Q: What are the two sequences?

A: The target is an excisionase family DNA binding protein from Ancylobacter: MPIVHSATKAQAEDLRKEVFTLRQLHHVFAIPPSSAYRYMAEGRLQSIKIGGRRLVRRADVETFLAVQAGEDRR

The starting binder is a nanobody: QVQLAESGGGLVQAGGSLRLSCAASGRTFSISNMGWFRQAPGKERDFVAGIMWDGGDTYYADSVKGRFTITRDNYKNTLYLQMDSLKPEDTAVYYCKGVVRLGGGYSYENVWGQGTLVTVSS

Structure prediction before any mutation:
């Protein structure tokens, strides 16, 4: 029996990145960097800086998207 | 707990300049970013400019780009907005805002200053 659990976990980790660069945020979630910075200033999106890179945690993106889906009138 | 205090508002003629200050105090290490917002009478509060606290990335609304400059003094925990080439449409109450991390979780708090009035006469 192949180690399906290990391959599935690796595949799930690839599909479920825990942090995103602003480029990945744009590519994956269609949030351009200029919009991302504006949302951060508005307190709607959070980020951290690690090793010179601006990163957004998955939990923060998901929180942003959940609120956006309920209040997208802009 | 972070407290913000703005200063520097006033009356200025179109084409003039003004510099706003916002002093941050308290748990300033918890600040994620700071920015300036403004509210003209009868209008919603609009974003003006922001700066990330942990790297200094700056970012501006299109309406002020090239005329306004946001800066900070890391040691004084003070945010500045240099406003040049002012127009009557820049007349508003300007608010300093901080986005502050709470504890070690993903919770954040918006902290606002009291506002400072900028009036630009034609």
């Amino acid at each position: 029996m192949p180690i399906v659990h290990s391959a599935t976990k690796a595949q799930a980790e690839d599909l479920r990145k825990e942090v995103f660069t602003l480029r990945q945020l744009h590519h994956v979630f269609a949030i351009p960097p200029s919009s991302a910075y504006r949302y951060m200033a508005e307190g709607r999106l959070q980020s951290i800086k690690i090793g010179g890179r601006r990163l957004v945690r998955r939990a923060d993106v998901e929180t942003f998207l959940a609120v956006q889906a309920g209040e997208d009138r802009r | 707990q972070v407290q913000l205090a703005e200063s520097g508002g006033g009356l200025v003629q179109a084409g003039g300049s003004l510099r706003l200050s916002c002093a941050a105090s308290g748990r300033t290490f918890s600040i994620s970013n700071m920015g300036w917002f403004r509210q003209a009478p009868g209008k919603e509060r609009d974003f003006v400019a922001g700066i990330m606290w942990d790297g200094g990335d700056t970012y501006y609304a299109d309406s002020v780009k090239g005329r306004f400059t946001i800066t900070r003094d890391n040691y004084k925990n003070t945010l500045y907005l240099q406003m040049d080439s002012l127009k009557p449409e820049d007349t508003a109450v300007y608010y300093c805002k901080g986005v502050v991390r709470l504890g070690g979780g993903y919770s954040y708090e918006n902290v606002w200053g009291q506002g400072t009035l900028v009036t630009v006469s034609s």

Q: Where do they meet?

A: The site spans the target's helical stretch from Tyr37 to Glu42, loop residues Gly43 and Gln46, and the positively charged strand residues Lys49 and Arg54. All three nanobody CDRs take part, along with framework Phe37 and Phe47. Nanobody numbering is sequential, not an antibody scheme. Every structure and outcome here is computed, not measured.

Q: What does changing the binder's Ser32 to Val in CDR1 do?

A: Predicted binding is improved. Both side chains only graze target Gln46, so the contacts don't explain the gain. Val32 is carried forward.

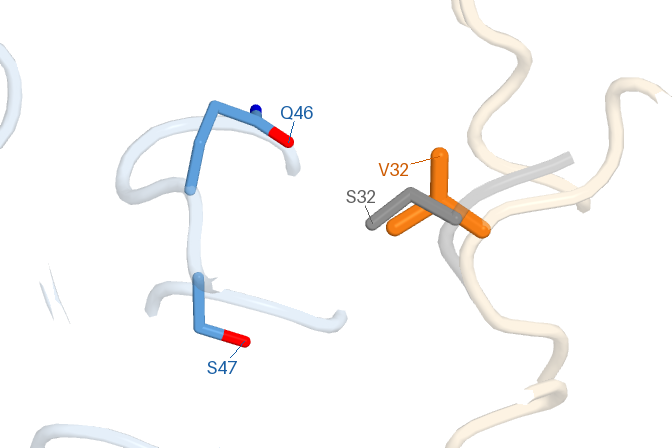
Ser32 to Val near target Gln46 and Ser47, with old side chains gray, new ones orange and target residues blue. Only one of the repeated predictions is pictured each time, with dashes for its possible hydrogen bonds; some don't hold up in repeat predictions, and the text doesn't count them.

Q: What about Asn33 to Thr, with Asp57 to Glu and Tyr59 to Asp in CDR2?

A: This variant is far inferior by the score, with no reliable pose. In the best design so far, Asn33 hydrogen-bonds to the target's Met40 backbone, Asp57 engages target Tyr37 and Arg54, and Tyr59 rests against target Tyr37 and Ala41. A charge may suit that last, largely nonpolar patch poorly, but no change is isolated.

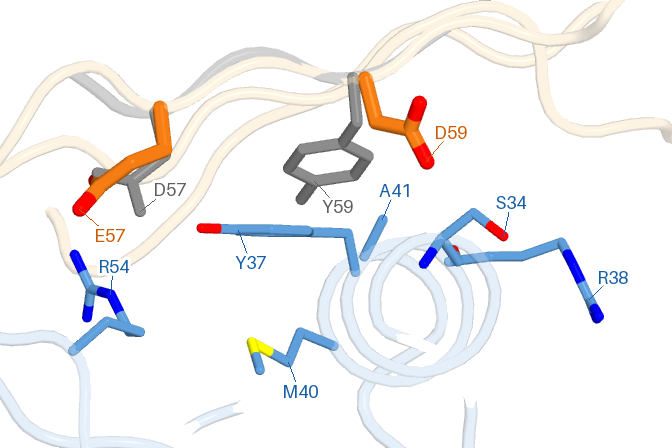
Asp57 to Glu and Tyr59 to Asp, overlaid on the earlier pose near target Tyr37, Ala41 and Arg54.

Q: And Tyr59 to Arg alone?

A: It is predicted to bind more weakly, and its placement is uncertain. Arginine replaces the ring lying on target Tyr37 and Ala41, and may bring a positive charge too near target Arg38.

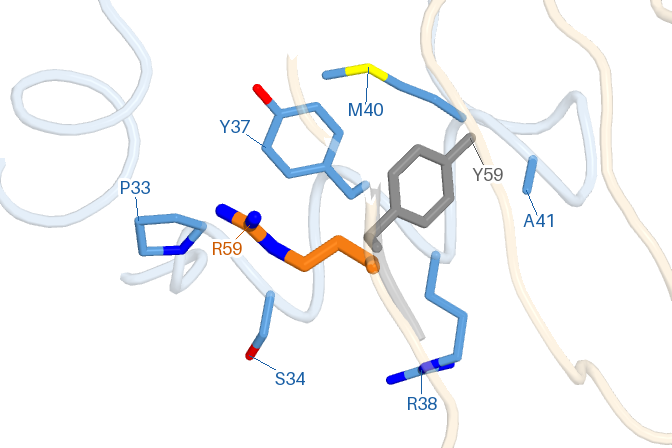
Tyr59 to Arg, overlaid near target Tyr37, Arg38 and Ala41.

Q: How does Lys97 to Arg in CDR3 fare?

A: Predicted binding is reduced, with no dependable pose. Lys97 hydrogen-bonds to the target's Ala41 backbone and touches target Glu42. Arginine keeps the charge, so its broader tip may be the poor fit.

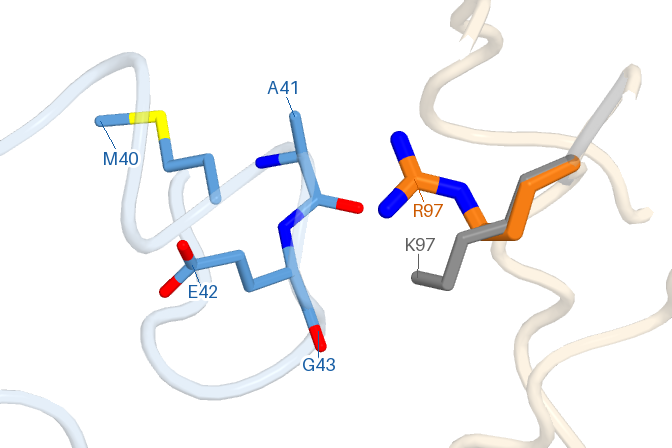
Lys97 to Arg, overlaid near target Ala41 and Glu42.

Q: Asn33 to Ser, with Tyr108 to Ser in CDR3?

A: Predicted binding is sharply reduced, and no clear pose emerges. Serine may be too small to replace either Asn33's bond to the target's Met40 backbone or Tyr108's packing against target Gln46.

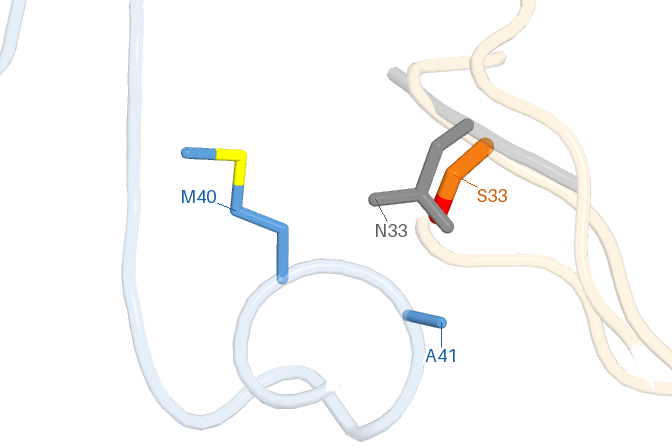
Asn33 to Ser near target Met40 and Ala41.

Q: What follows from Asp54 to Trp and Gly55 to Tyr in CDR2?

A: The variant is far inferior by the score and has no settled pose. Tryptophan cannot make Asp54's salt bridge to target Arg54, and two large rings could crowd the loop beside target Lys49.

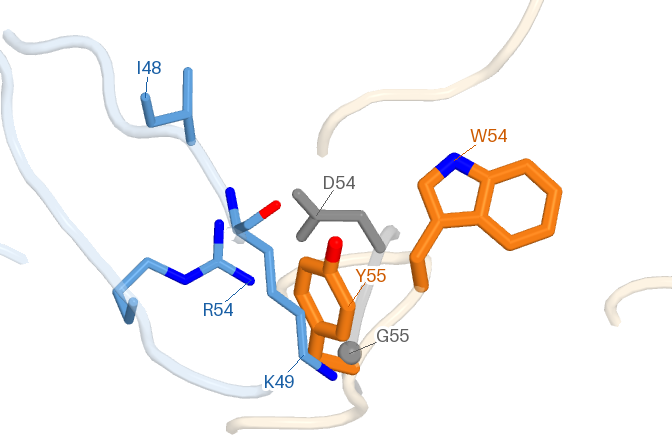
Asp54 to Trp and Gly55 to Tyr, overlaid near target Lys49 and Arg54.

Q: Asn33 to Met, Asp54 to Asn and, in CDR3, Tyr106 to Arg?

A: This is predicted to bind much more weakly, without a trustworthy pose. Methionine lacks the amide suited to bonding with the target's Met40 backbone, and Asn54 lacks the charge to pair with target Arg54. Tyr106 only brushes target Asp60 beforehand.

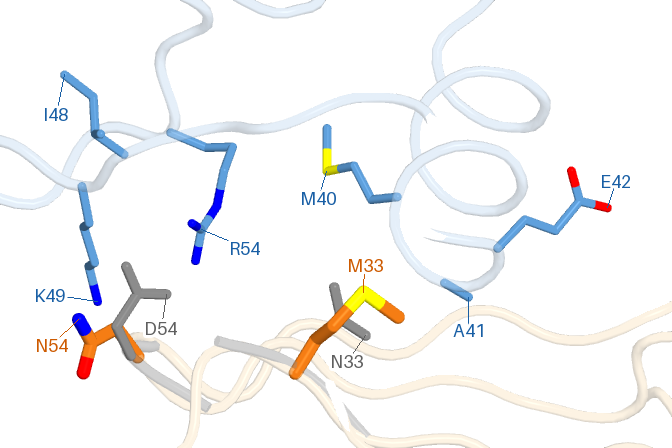
Asn33 to Met and Asp54 to Asn, overlaid near target Met40, Lys49 and Arg54.

Q: How about Asp57 to Asn, Tyr59 to Phe and Tyr106 to Asn?

A: Predicted binding is greatly reduced, and the pose is unresolved. Phe59 retains a ring and Tyr106 has little contact to lose, so neutralizing Asp57, a salt-bridge partner of target Arg54, is a plausible but unproven cause.

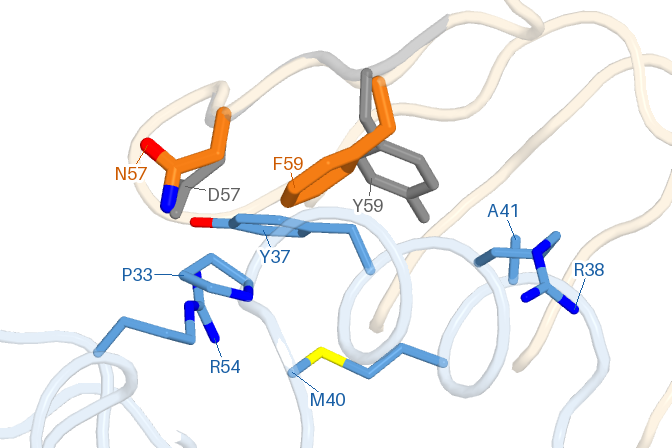
Asp57 to Asn and Tyr59 to Phe, overlaid near target Tyr37, Ala41 and Arg54.

Q: What does Met52 to Ile in CDR2 do?

A: Predicted binding is essentially unchanged. Methionine touches target Tyr37, Met40 and Arg54, whereas the shorter isoleucine reaches only Met40. Elsewhere, binder Phe47 gains target Glu42, Tyr59 trades target Tyr37 for Arg38, and Phe37 and Lys97 lose their contacts with target Ala41. Binder Arg101 also nears the like-charged target Arg57. Met52 stays in the best design so far.

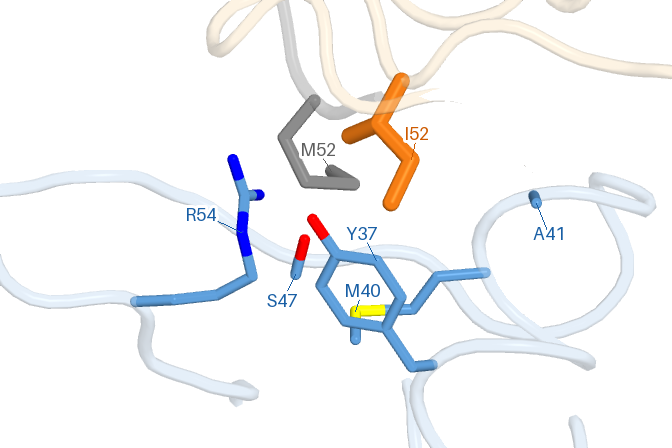
Met52 to Ile near target Tyr37, Met40 and Arg54.

Q: And Asn33 to Met with Asp54 to Asn, leaving Tyr106 alone?

A: The pair is far inferior by the score, with no credible pose. Giving up the side chains that bond to target Met40 and Arg54 appears sufficient, though their shares are unknown.

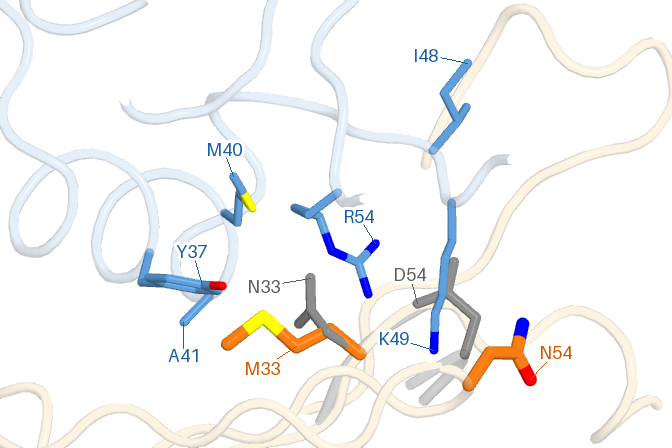
Asn33 to Met and Asp54 to Asn, overlaid near target Tyr37, Met40 and Arg54.

Q: Asp54 to Glu, Tyr59 to Asp and Tyr106 to Pro?

A: Predicted binding is much reduced, and the placement is unclear. Glu54 keeps the charge facing target Arg54 but lengthens its reach, Asp59 puts an acid where a ring meets target Tyr37, and proline may distort CDR3. Any could contribute.

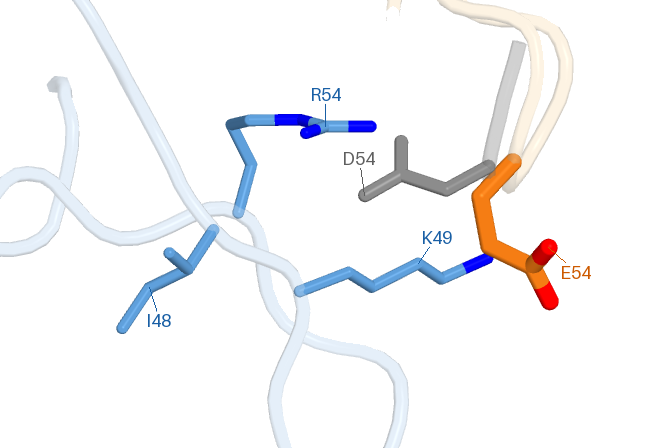
Asp54 to Glu, overlaid near target Lys49 and Arg54.

Q: What about Asp54 to Arg, Gly55 to Phe and Asp57 to Glu?

A: The variant is predicted to bind far more weakly and lacks a reliable pose. Glu57 stays acidic, but position 54 turns positive opposite target Lys49 and Arg54. Repulsion is plausible, as is crowding by Phe55.

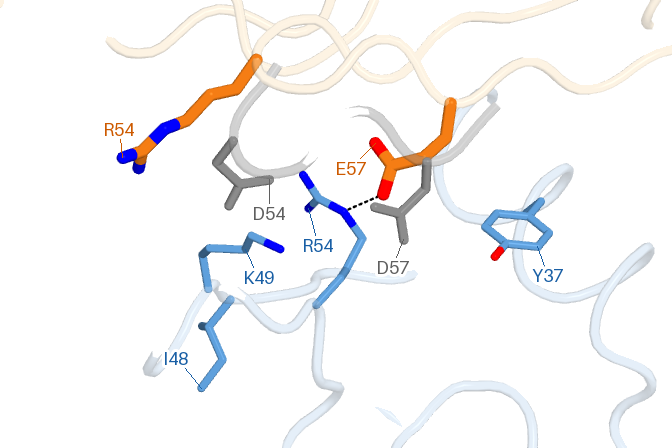
Asp54 to Arg and Asp57 to Glu near target Tyr37, Lys49 and Arg54.

Q: Gly55 to Ala by itself?

A: It is far inferior by the score, with no convincing pose. Gly55 only skims target Lys49 and Arg54, so the loop may need a backbone shape that favors glycine, or lack room for even a methyl group. This could also account for the Tyr55 and Phe55 variants.

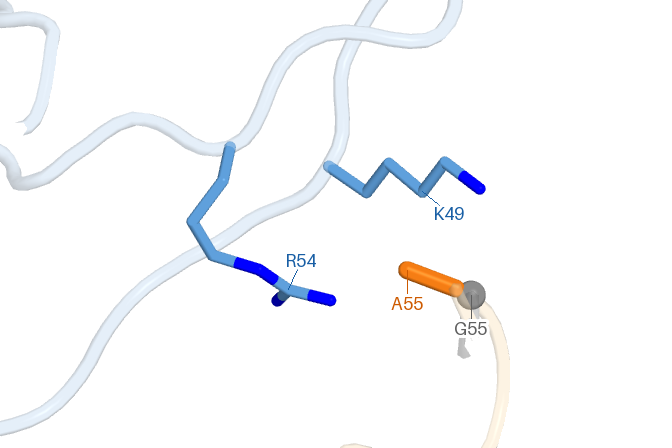
Gly55 to Ala, overlaid near target Lys49 and Arg54.

Q: How do Asp57 to Glu and Tyr59 to Val fare together?

A: Predicted binding is greatly improved, and both are carried forward. Glu57 keeps the salt bridge to target Arg54 and the packing on target Tyr37, but loses the hydrogen bond to Tyr37. Val59 touches target Ser34, Tyr37 and Arg38, where tyrosine touches Tyr37 and Ala41. Binder Phe37 also loses target Ala41. A compact nonpolar group may sit better against this helix, though the credit belongs to the pair.

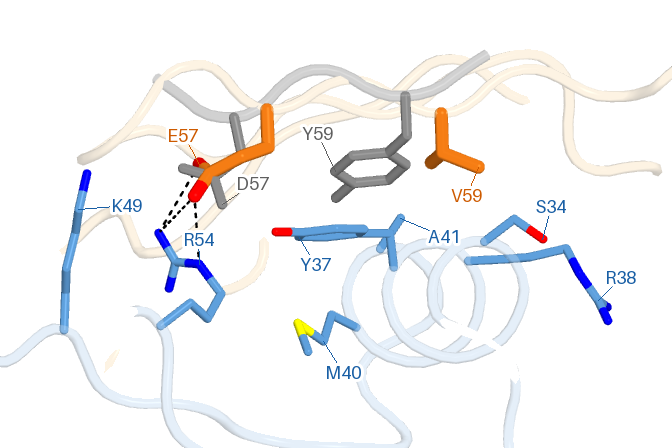
Asp57 to Glu and Tyr59 to Val near target Ser34, Tyr37, Arg38 and Arg54.

Q: Gly55 to Ile with Tyr108 to Lys?

A: Against the new best design so far, predicted binding is sharply reduced, with no firm pose. The glycine beside target Lys49 and Arg54 is replaced again, so the effect of removing Tyr108's ring from target Gln46 can't be separated out.

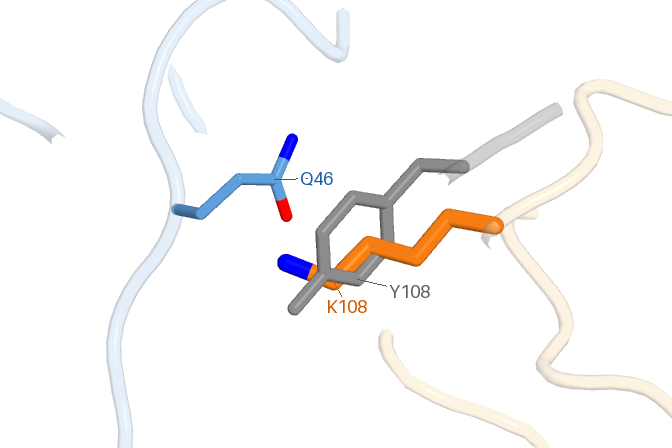
Tyr108 to Lys, overlaid near target Gln46.

Q: Asn33 to Thr, Met52 to Ile and Val59 to Asp?

A: This is predicted to bind much more weakly, and its pose is uncertain. Two changes alter partners of target Met40, while Asp59 replaces valine's packing along the target helix with a charge. Every variant containing Asp59 fares poorly, though always with other changes.

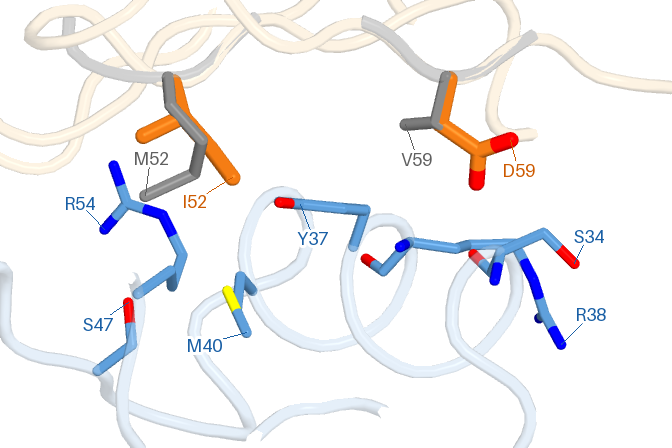
Met52 to Ile and Val59 to Asp, overlaid near target Tyr37, Arg38 and Met40.

Q: And Val32 to Thr, Asn33 to Thr and Met52 to Ile?

A: The variant is superior by the score, and all three are kept. Thr32 hydrogen-bonds to target Gln46, where valine has no steady contact. Thr33 preserves the bond to the target's Met40 backbone and adds packing on target Ala41 and Gly43. Ile52 holds target Tyr37 and Met40 but not Arg54.

Binder Asp54 gains a bond to the target's Lys49 backbone, Phe47 gains target Glu42, and Val59 gains target Ala41, while Lys97 loses its bond to Ala41. Thr33 and Ile52 also appear in the previous variant, which casts suspicion on Asp59 there, although position 32 differs too.

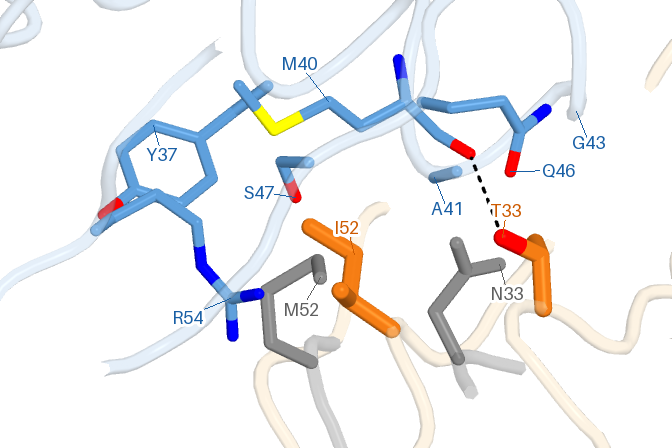
Asn33 to Thr and Met52 to Ile near target Tyr37, Met40, Ala41 and Gly43.

Q: Which design is best overall?

A: That last variant, with Thr32, Thr33, Ile52, Glu57 and Val59. It is predicted to bind far more tightly than the start, with a moderately confident interface: QVQLAESGGGLVQAGGSLRLSCAASGRTFSITTMGWFRQAPGKERDFVAGIIWDGGETVYADSVKGRFTITRDNYKNTLYLQMDSLKPEDTAVYYCKGVVRLGGGYSYENVWGQGTLVTVSS

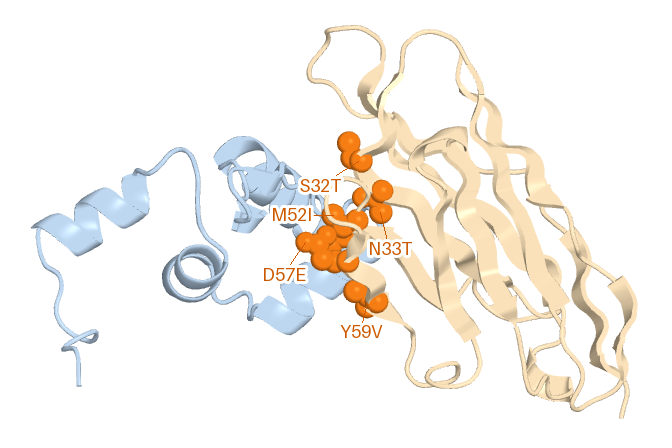
The final complex, with the target pale blue, the binder pale orange and side chains differing from the start as orange spheres.

Q: What does this target want from a binder?

A: The predictions favor acids at binder positions 54 and 57, facing target Lys49 and Arg54, with glycine at 55. Along the target's Tyr37 to Ala41 face, they favor nonpolar packing from Phe47, Val59 and Ile or Met at 52. Small polar side chains at 32 and 33, here threonines, bond to target Gln46 and the Met40 backbone. In CDR3, Lys97 bonds to the target's Glu42 backbone, Val99 covers target Gly43, and Tyr108 engages target Gln46, Arg57 and Asp60.

Single changes argue against enlarging Gly55 and against arginine at 59 or 97. Combined changes suggest, less firmly, avoiding aspartate at 59 and keeping Asp54, Tyr108 and the negative charge at 57.